# Substitutions in an antibody Fv directed at a DUF4258 domain-containing protein

The target was a DUF4258 domain-containing protein.

Target sequence: MKIKYTTHAEERISCRFIKKEWVRKAINNPDKTIDVKNGKKQAIKKINSDKISVIYAEENNEIVVVTVYWGE

Starting Fv: VH: QVQLVQSGAEVKKPGASVKVSCKASGYTFTEHAMHWVRQAPGQGLEWMGRIHPQNGDTKYAPRLQDRVTMTRDTSTSTVYMELSSLRSEDTAVYYCARQHKKDLSLDYWGQGTTVTVSS VL: DVVMTQSPLSLPVTLGQPASISCKSSQSLSYAGVLTELNWFQQRPGQSPRRLIYEASNRASGVPDRFSGSGSGTDFTLKISRVEAEDVGVYYCMQNLQLPYTFGQGTRLEIK

Predicted starting complex, target first:
């Protein structure tokens, strides 16, 4: 499934020094997935000694990453 | 320990340019964005822009983008803010402030650089 | 741009009494309902701003526990449970949800 990023997500990935490789790992092989507001999902993945959360929507057989941050 | 040390006070005439430096120490310089925030006398805080030291990428406040340039020198762990075509309303204290890596707030601030623009 | 509005702009307080400062944003500072991008800063007379609170309610390292932040969405509050002389200064809220980062006008806290 193709992964796209909103402008907001691109900024947060850059600012938080998160690699898109880690975002793809979280989406494809999450440690936990939670349903969140507005039909979006939160994929949680352990990265190094911390974890990242990827907030995304599924639209038209695509994954749209809305934001990414450290922690749960 | 984190320190941000800025260059000294400047007095300028309208139409000139000013370049303020901010030397960082006590952390990995390239892992934290650096922001610039100014404060006119007796006024509040105004965000001017930020630079990512790793690659030099910048974003500027729309009100200032025609006149502000931010650069960095990774070999000296220093960021610079240059403001051109100075006006009297540019009289302010200029602060550099480090972005926290995870929460993106401004966790450490320089001592400030006073820039006075007078005719 | 997100407009940040503080009240009151001037806050005289008796030493040892509580203080409360309000900050309202022109749009929600919670993205996807998960993070609240609201910060509080203290600027003592003649000093640089100092971070007090991030993510609406988390105290920064070294900040006394008499400072607390609360709120969500568009309405936020900074509280000082017992005002001390060293708390004199101007307090600013700031949103970091989107660029440009924007600040409230500031609240001047004074001992009366």

All structures and effects on binding were computed, and none was tested experimentally.

## Contacts around Arg12 and Arg16

The first trial changed L:Glu37 to Asp (H: and L: mark the heavy and light chains, target residues are unprefixed, and each chain is numbered sequentially). The glutamate formed salt bridges with Arg12 and Arg16. Judged against the starting design, the first incumbent, the substitution conferred no appreciable change in predicted binding and was not kept. The shorter aspartate reached only Arg12, suggesting that the second bridge was dispensable.

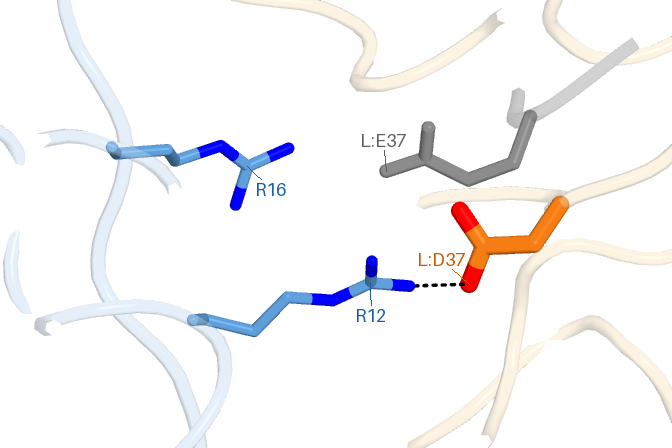
L:Glu37 to Asp, with the old side chain in gray, the new one in orange, and target residues Arg12 and Arg16 in blue. Here and below, any dashes link polar atoms that lie close in one sampled model; the text counts only contacts that most of the models share.

The second trial changed H:Leu104, which lay against Arg12, Cys15 and Arg16, to Asp. In this variant, predicted recognition of the target was poorer. No reliable pose emerged, but the site may need nonpolar contact with the cysteine and the arginine stems more than another negative charge.

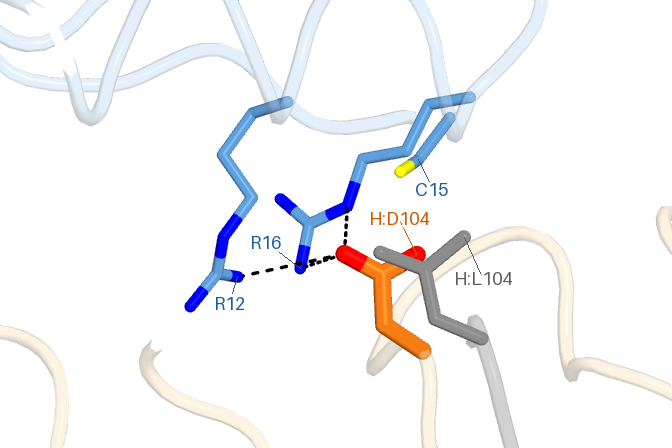
H:Leu104 to Asp, beside Arg12, Cys15 and Arg16.

The third trial changed H:Lys102 to Ser. The lysine paired with Asp50, rested against Trp70 and made a backbone hydrogen bond with Arg16. Applied to the incumbent, the substitution was predicted to disfavor binding. The complex could not be modeled confidently, though serine presumably lacked both the charge for Asp50 and the length to cover Trp70.

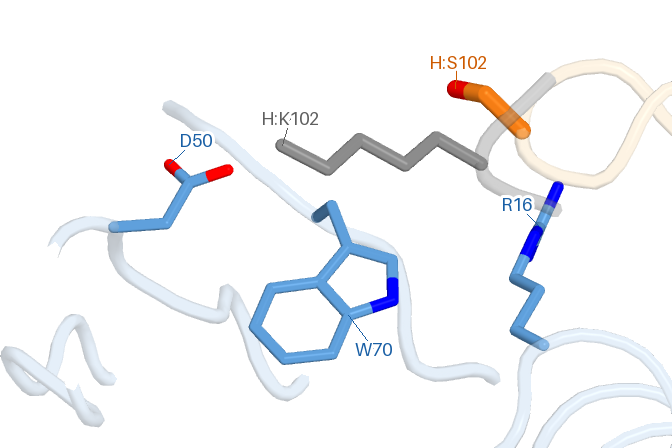
H:Lys102 to Ser, with Arg16, Asp50 and Trp70.

## The surface from Glu11 to Phe17

The fourth trial changed L:Leu99, which touched Glu11, to Lys. The modeled interface bound about as well as before, and the incumbent stood. Lysine formed a salt bridge with Glu11 but also approached Arg12, so attraction and repulsion may have canceled.

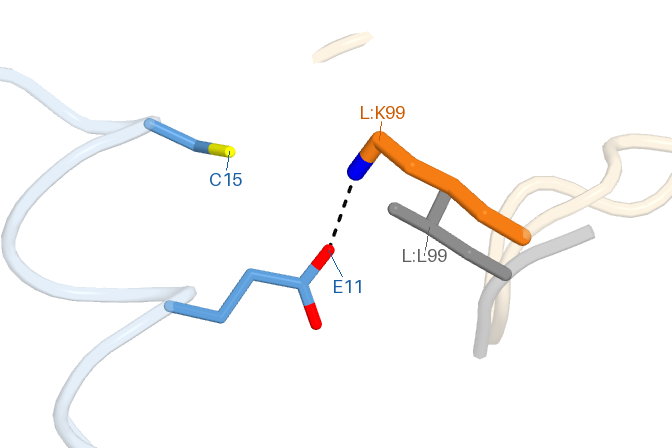
L:Leu99 to Lys, near Glu11 and Cys15.

The fifth trial changed H:Gln99, hydrogen-bonded to the backbone of Cys15, to Thr. Predicted binding moved in neither direction, and glutamine was retained. Threonine made no persistent target contact, implying that the hydrogen bond contributed little.

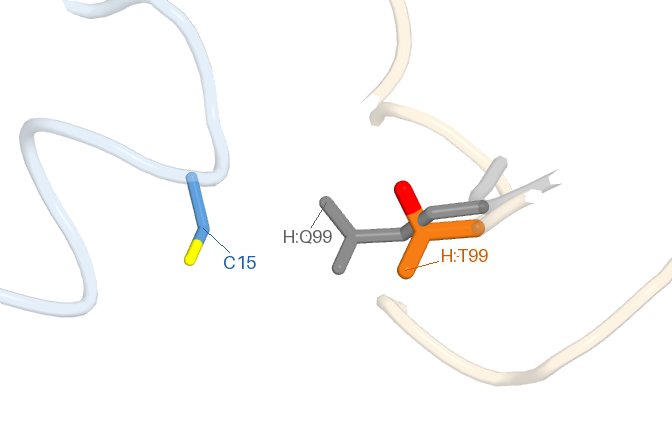
H:Gln99 to Thr, beside Cys15.

The sixth trial changed H:His52, which lay against Ser14 and Cys15, to Asn. Judged against the incumbent, the substitution conferred improved predicted binding and was carried forward. Asparagine touched the loop residue Phe17 instead of those two helical residues, and this aromatic surface may have been the more rewarding partner.

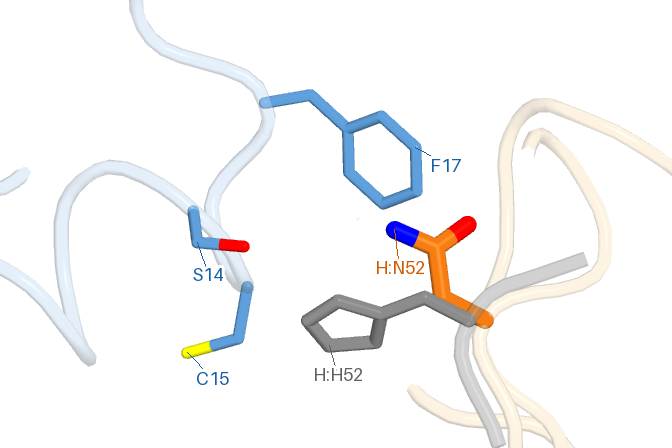
H:His52 to Asn, with Ser14, Cys15 and Phe17.

## Tyr69 and the neighboring helix

The seventh trial combined H:Leu104 to Trp with L:Leu35 to Val. The former leucine contacted Arg12, Cys15 and Arg16, and the latter Tyr69. In this variant, predicted recognition was far poorer. No dependable pose was obtained. The bulky indole may have crowded the helix, but its effect could not be separated from that of the valine.

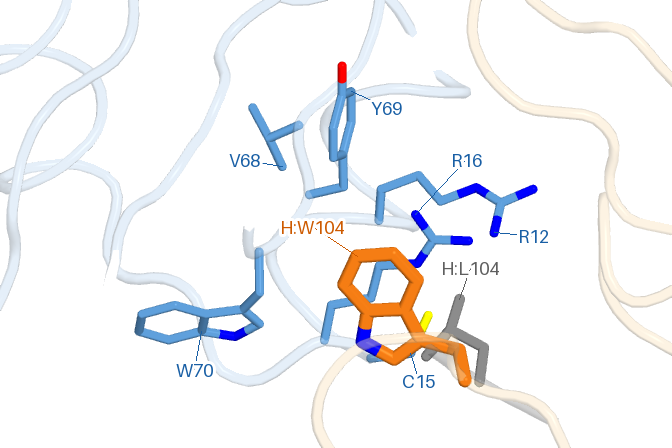
H:Leu104 to Trp, among Arg12, Cys15, Arg16, Val68, Tyr69 and Trp70.

The eighth trial changed L:Leu35, still against Tyr69, to Pro. Applied to the incumbent, this disfavored binding in the model. Proline preserved the Tyr69 contact, and L:Gly33 gained a backbone hydrogen bond to that residue. However, L:Tyr31 lost His8 and Thr67, and H:Lys102 lost its hydrogen bond with Arg16. The constrained proline backbone probably reshaped CDR-L1 and shifted the wider interface.

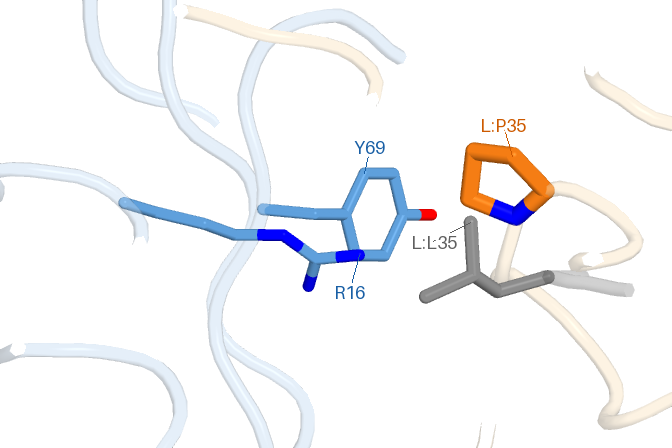
L:Leu35 to Pro, with Arg16 and Tyr69.

## CDR-H2 and CDR-L3 along the helix

The ninth trial changed H:Asn52, which touched Phe17, to Ile. The resulting interface was predicted to bind far better, and the variant became the incumbent. Isoleucine contacted both Cys15 and Phe17, while H:Gln99 exchanged its hydrogen bond to Cys15 for simple packing. A branched hydrocarbon apparently suited this nonpolar patch better than histidine or asparagine.

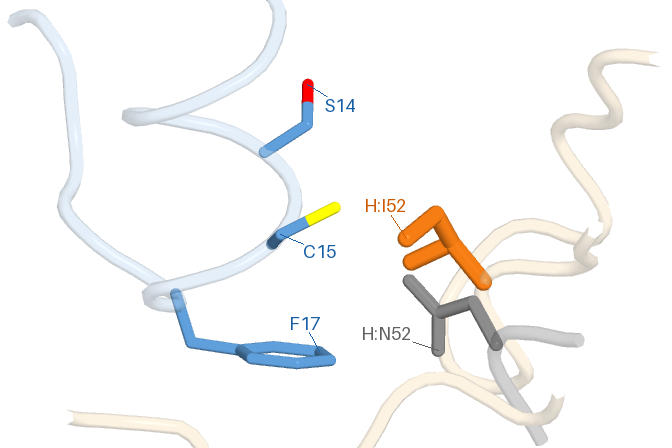
H:Asn52 to Ile, with Ser14, Cys15 and Phe17.

The tenth trial changed L:Leu99, the neighbor of Glu11, to Ile. Computed binding stayed about level, and leucine remained. The isomer made the same contact, suggesting that side-chain branching mattered little here.

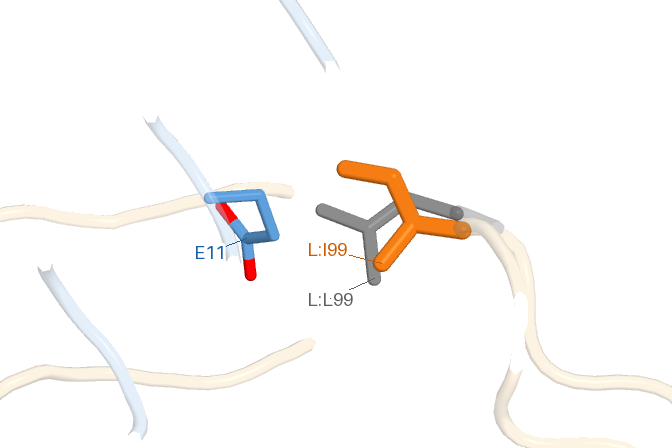
L:Leu99 to Ile, beside Glu11.

The eleventh trial combined H:Ile52 to Phe with L:Asn96 to Asp. The isoleucine covered Cys15 and Phe17, and the asparagine made a backbone hydrogen bond with Arg12. Judged against the incumbent, the pair conferred greatly diminished predicted binding. Aspartate kept the hydrogen bond, whereas phenylalanine, like the original histidine, touched Ser14 and Cys15 but missed Phe17. That loss offered a plausible explanation, although a cost from the new charge could not be excluded.

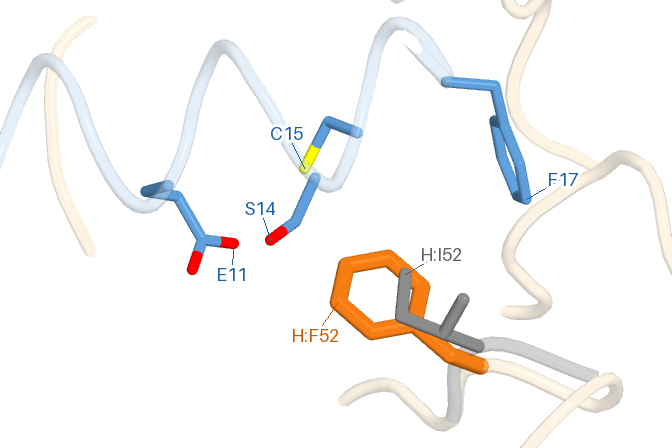
H:Ile52 to Phe, with Glu11, Ser14, Cys15 and Phe17.

## CDR-H3 and CDR-L1 against the strands

The twelfth trial combined H:Lys101 to Tyr with L:Val34 to Pro. The lysine lay against Arg16 and the valine against Tyr69. Predicted recognition was better in this variant, and both substitutions were carried forward. Tyrosine contacted Trp70 as well as Arg16, proline kept Tyr69, and L:Ala32 gained Val66, although H:Gln54 lost contact with Phe17. Replacing a positive charge beside Arg16 with an aromatic ring may have helped, as may stiffening CDR-L1, but neither substitution was tested alone.

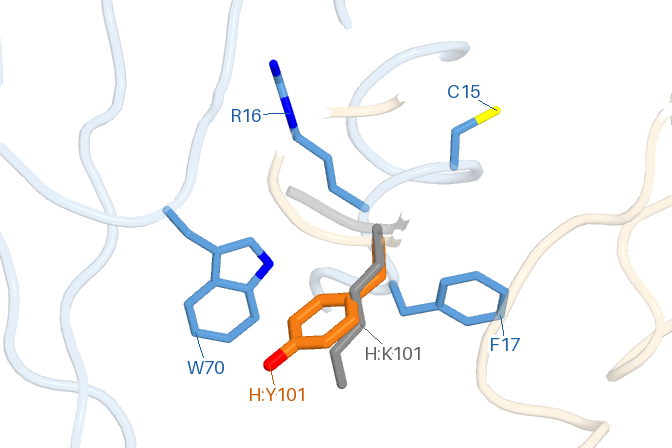
H:Lys101 to Tyr, with Cys15, Arg16, Phe17 and Trp70.

The thirteenth trial changed H:Tyr101, against Arg16 and Trp70, to Met, and L:Pro34, against Tyr69, to Trp. Applied to the incumbent, the pair was predicted to disfavor binding. Methionine kept Arg16 but traded Trp70 for Phe17, while tryptophan left Tyr69 for Val36 and Ile55. Elsewhere, L:Ala32 lost Val66, H:Gln54 regained Phe17, and L:Leu97 added a backbone hydrogen bond with His8. The new contacts seemingly did not compensate for those lost at Val66, Tyr69 and Trp70, though each substitution's share remained unknown.

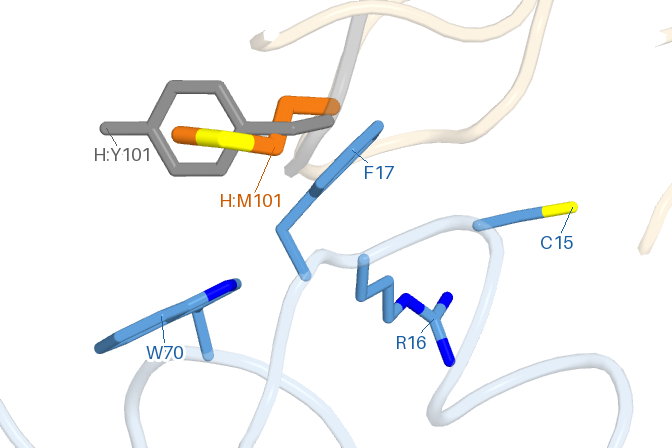
H:Tyr101 to Met, with Cys15, Arg16, Phe17 and Trp70.

## The light chain around His8

The fourteenth trial changed L:Leu97, which made a backbone hydrogen bond with Arg12, to Ile. The modeled interface bound much as before, and the incumbent stood. Isoleucine kept that bond and added one with His8, while H:Gln54 gained Phe17 and L:Ala32 gained Ile55. These added contacts left the neutral result unexplained.

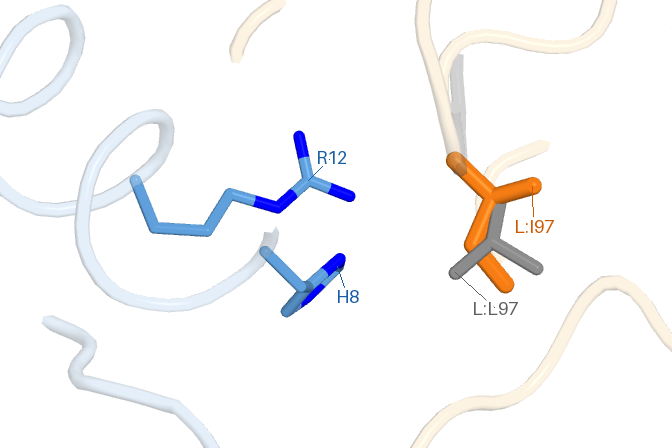
L:Leu97 to Ile, beside His8 and Arg12.

The fifteenth trial combined L:Tyr31 to Gln with L:Leu99 to Lys. The tyrosine rested on His8 and Val66, and the leucine on Glu11. Predicted binding moved downward. Lysine touched Glu11 and formed a salt bridge with it, but glutamine held no lasting contact, H:Tyr101 lost Arg16, and L:Ala32 lost Val66. Because the lysine alone had been neutral, albeit in the starting design, removal of the aromatic ring was the likelier cause.

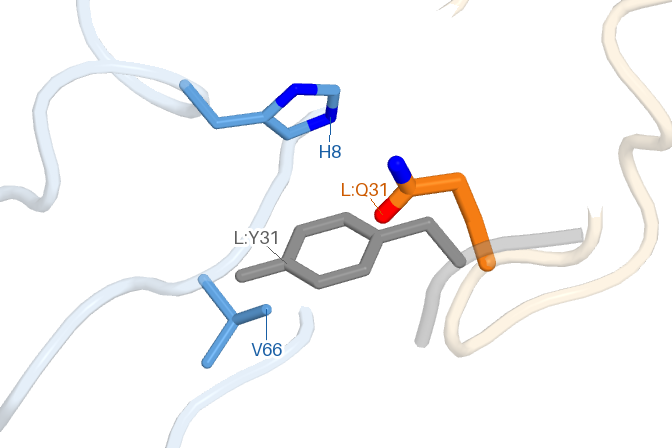
L:Tyr31 to Gln, beside His8 and Val66.

## The interface as a whole

The best design was that of the twelfth trial, carrying H:His52 to Ile, H:Lys101 to Tyr and L:Val34 to Pro. Its interface was modeled confidently, and it was predicted to bind far better than the starting Fv.

Final Fv: VH: QVQLVQSGAEVKKPGASVKVSCKASGYTFTEHAMHWVRQAPGQGLEWMGRIIPQNGDTKYAPRLQDRVTMTRDTSTSTVYMELSSLRSEDTAVYYCARQHYKDLSLDYWGQGTTVTVSS VL: DVVMTQSPLSLPVTLGQPASISCKSSQSLSYAGPLTELNWFQQRPGQSPRRLIYEASNRASGVPDRFSGSGSGTDFTLKISRVEAEDVGVYYCMQNLQLPYTFGQGTRLEIK

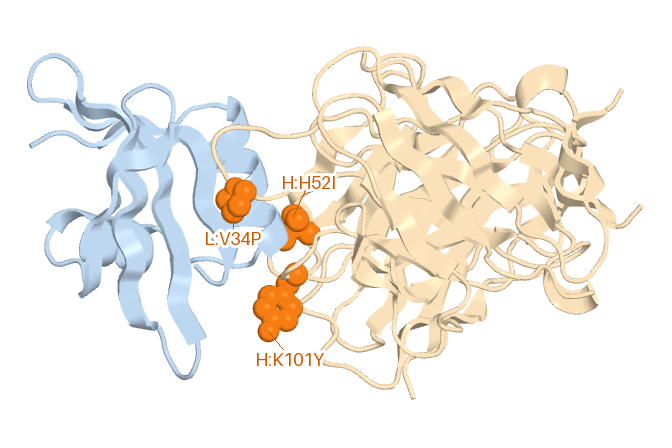
The final complex, with the target in pale blue, the binder in pale orange, and side chains that differ from the start as orange spheres.

The predictions favored a binder that covered the helix around Arg12, Cys15 and Arg16 and extended onto Phe17 and the nearby strands. The clearest preference was for a branched aliphatic residue, H:Ile52, spanning Cys15 and Phe17. They also favored a medium-sized hydrophobic residue at H:Leu104, a long cation at H:Lys102 for Asp50 and Trp70, and probably an aromatic ring at L:Tyr31 for His8 and Val66. H:Tyr101 and L:Pro34 were supported only as a pair. H:Arg50 supplied a salt bridge to Glu11 but was never varied.

The substitutions tried singly at L:Glu37, L:Leu97, L:Leu99 and H:Gln99 made little predicted difference, even when they added or removed polar contacts. The predictions argued against aspartate in place of H:Leu104, serine in place of H:Lys102 and proline in place of L:Leu35. Less certainly, since the evidence came from paired substitutions, they also disfavored bulky aromatic replacements for H:Ile52 and H:Leu104.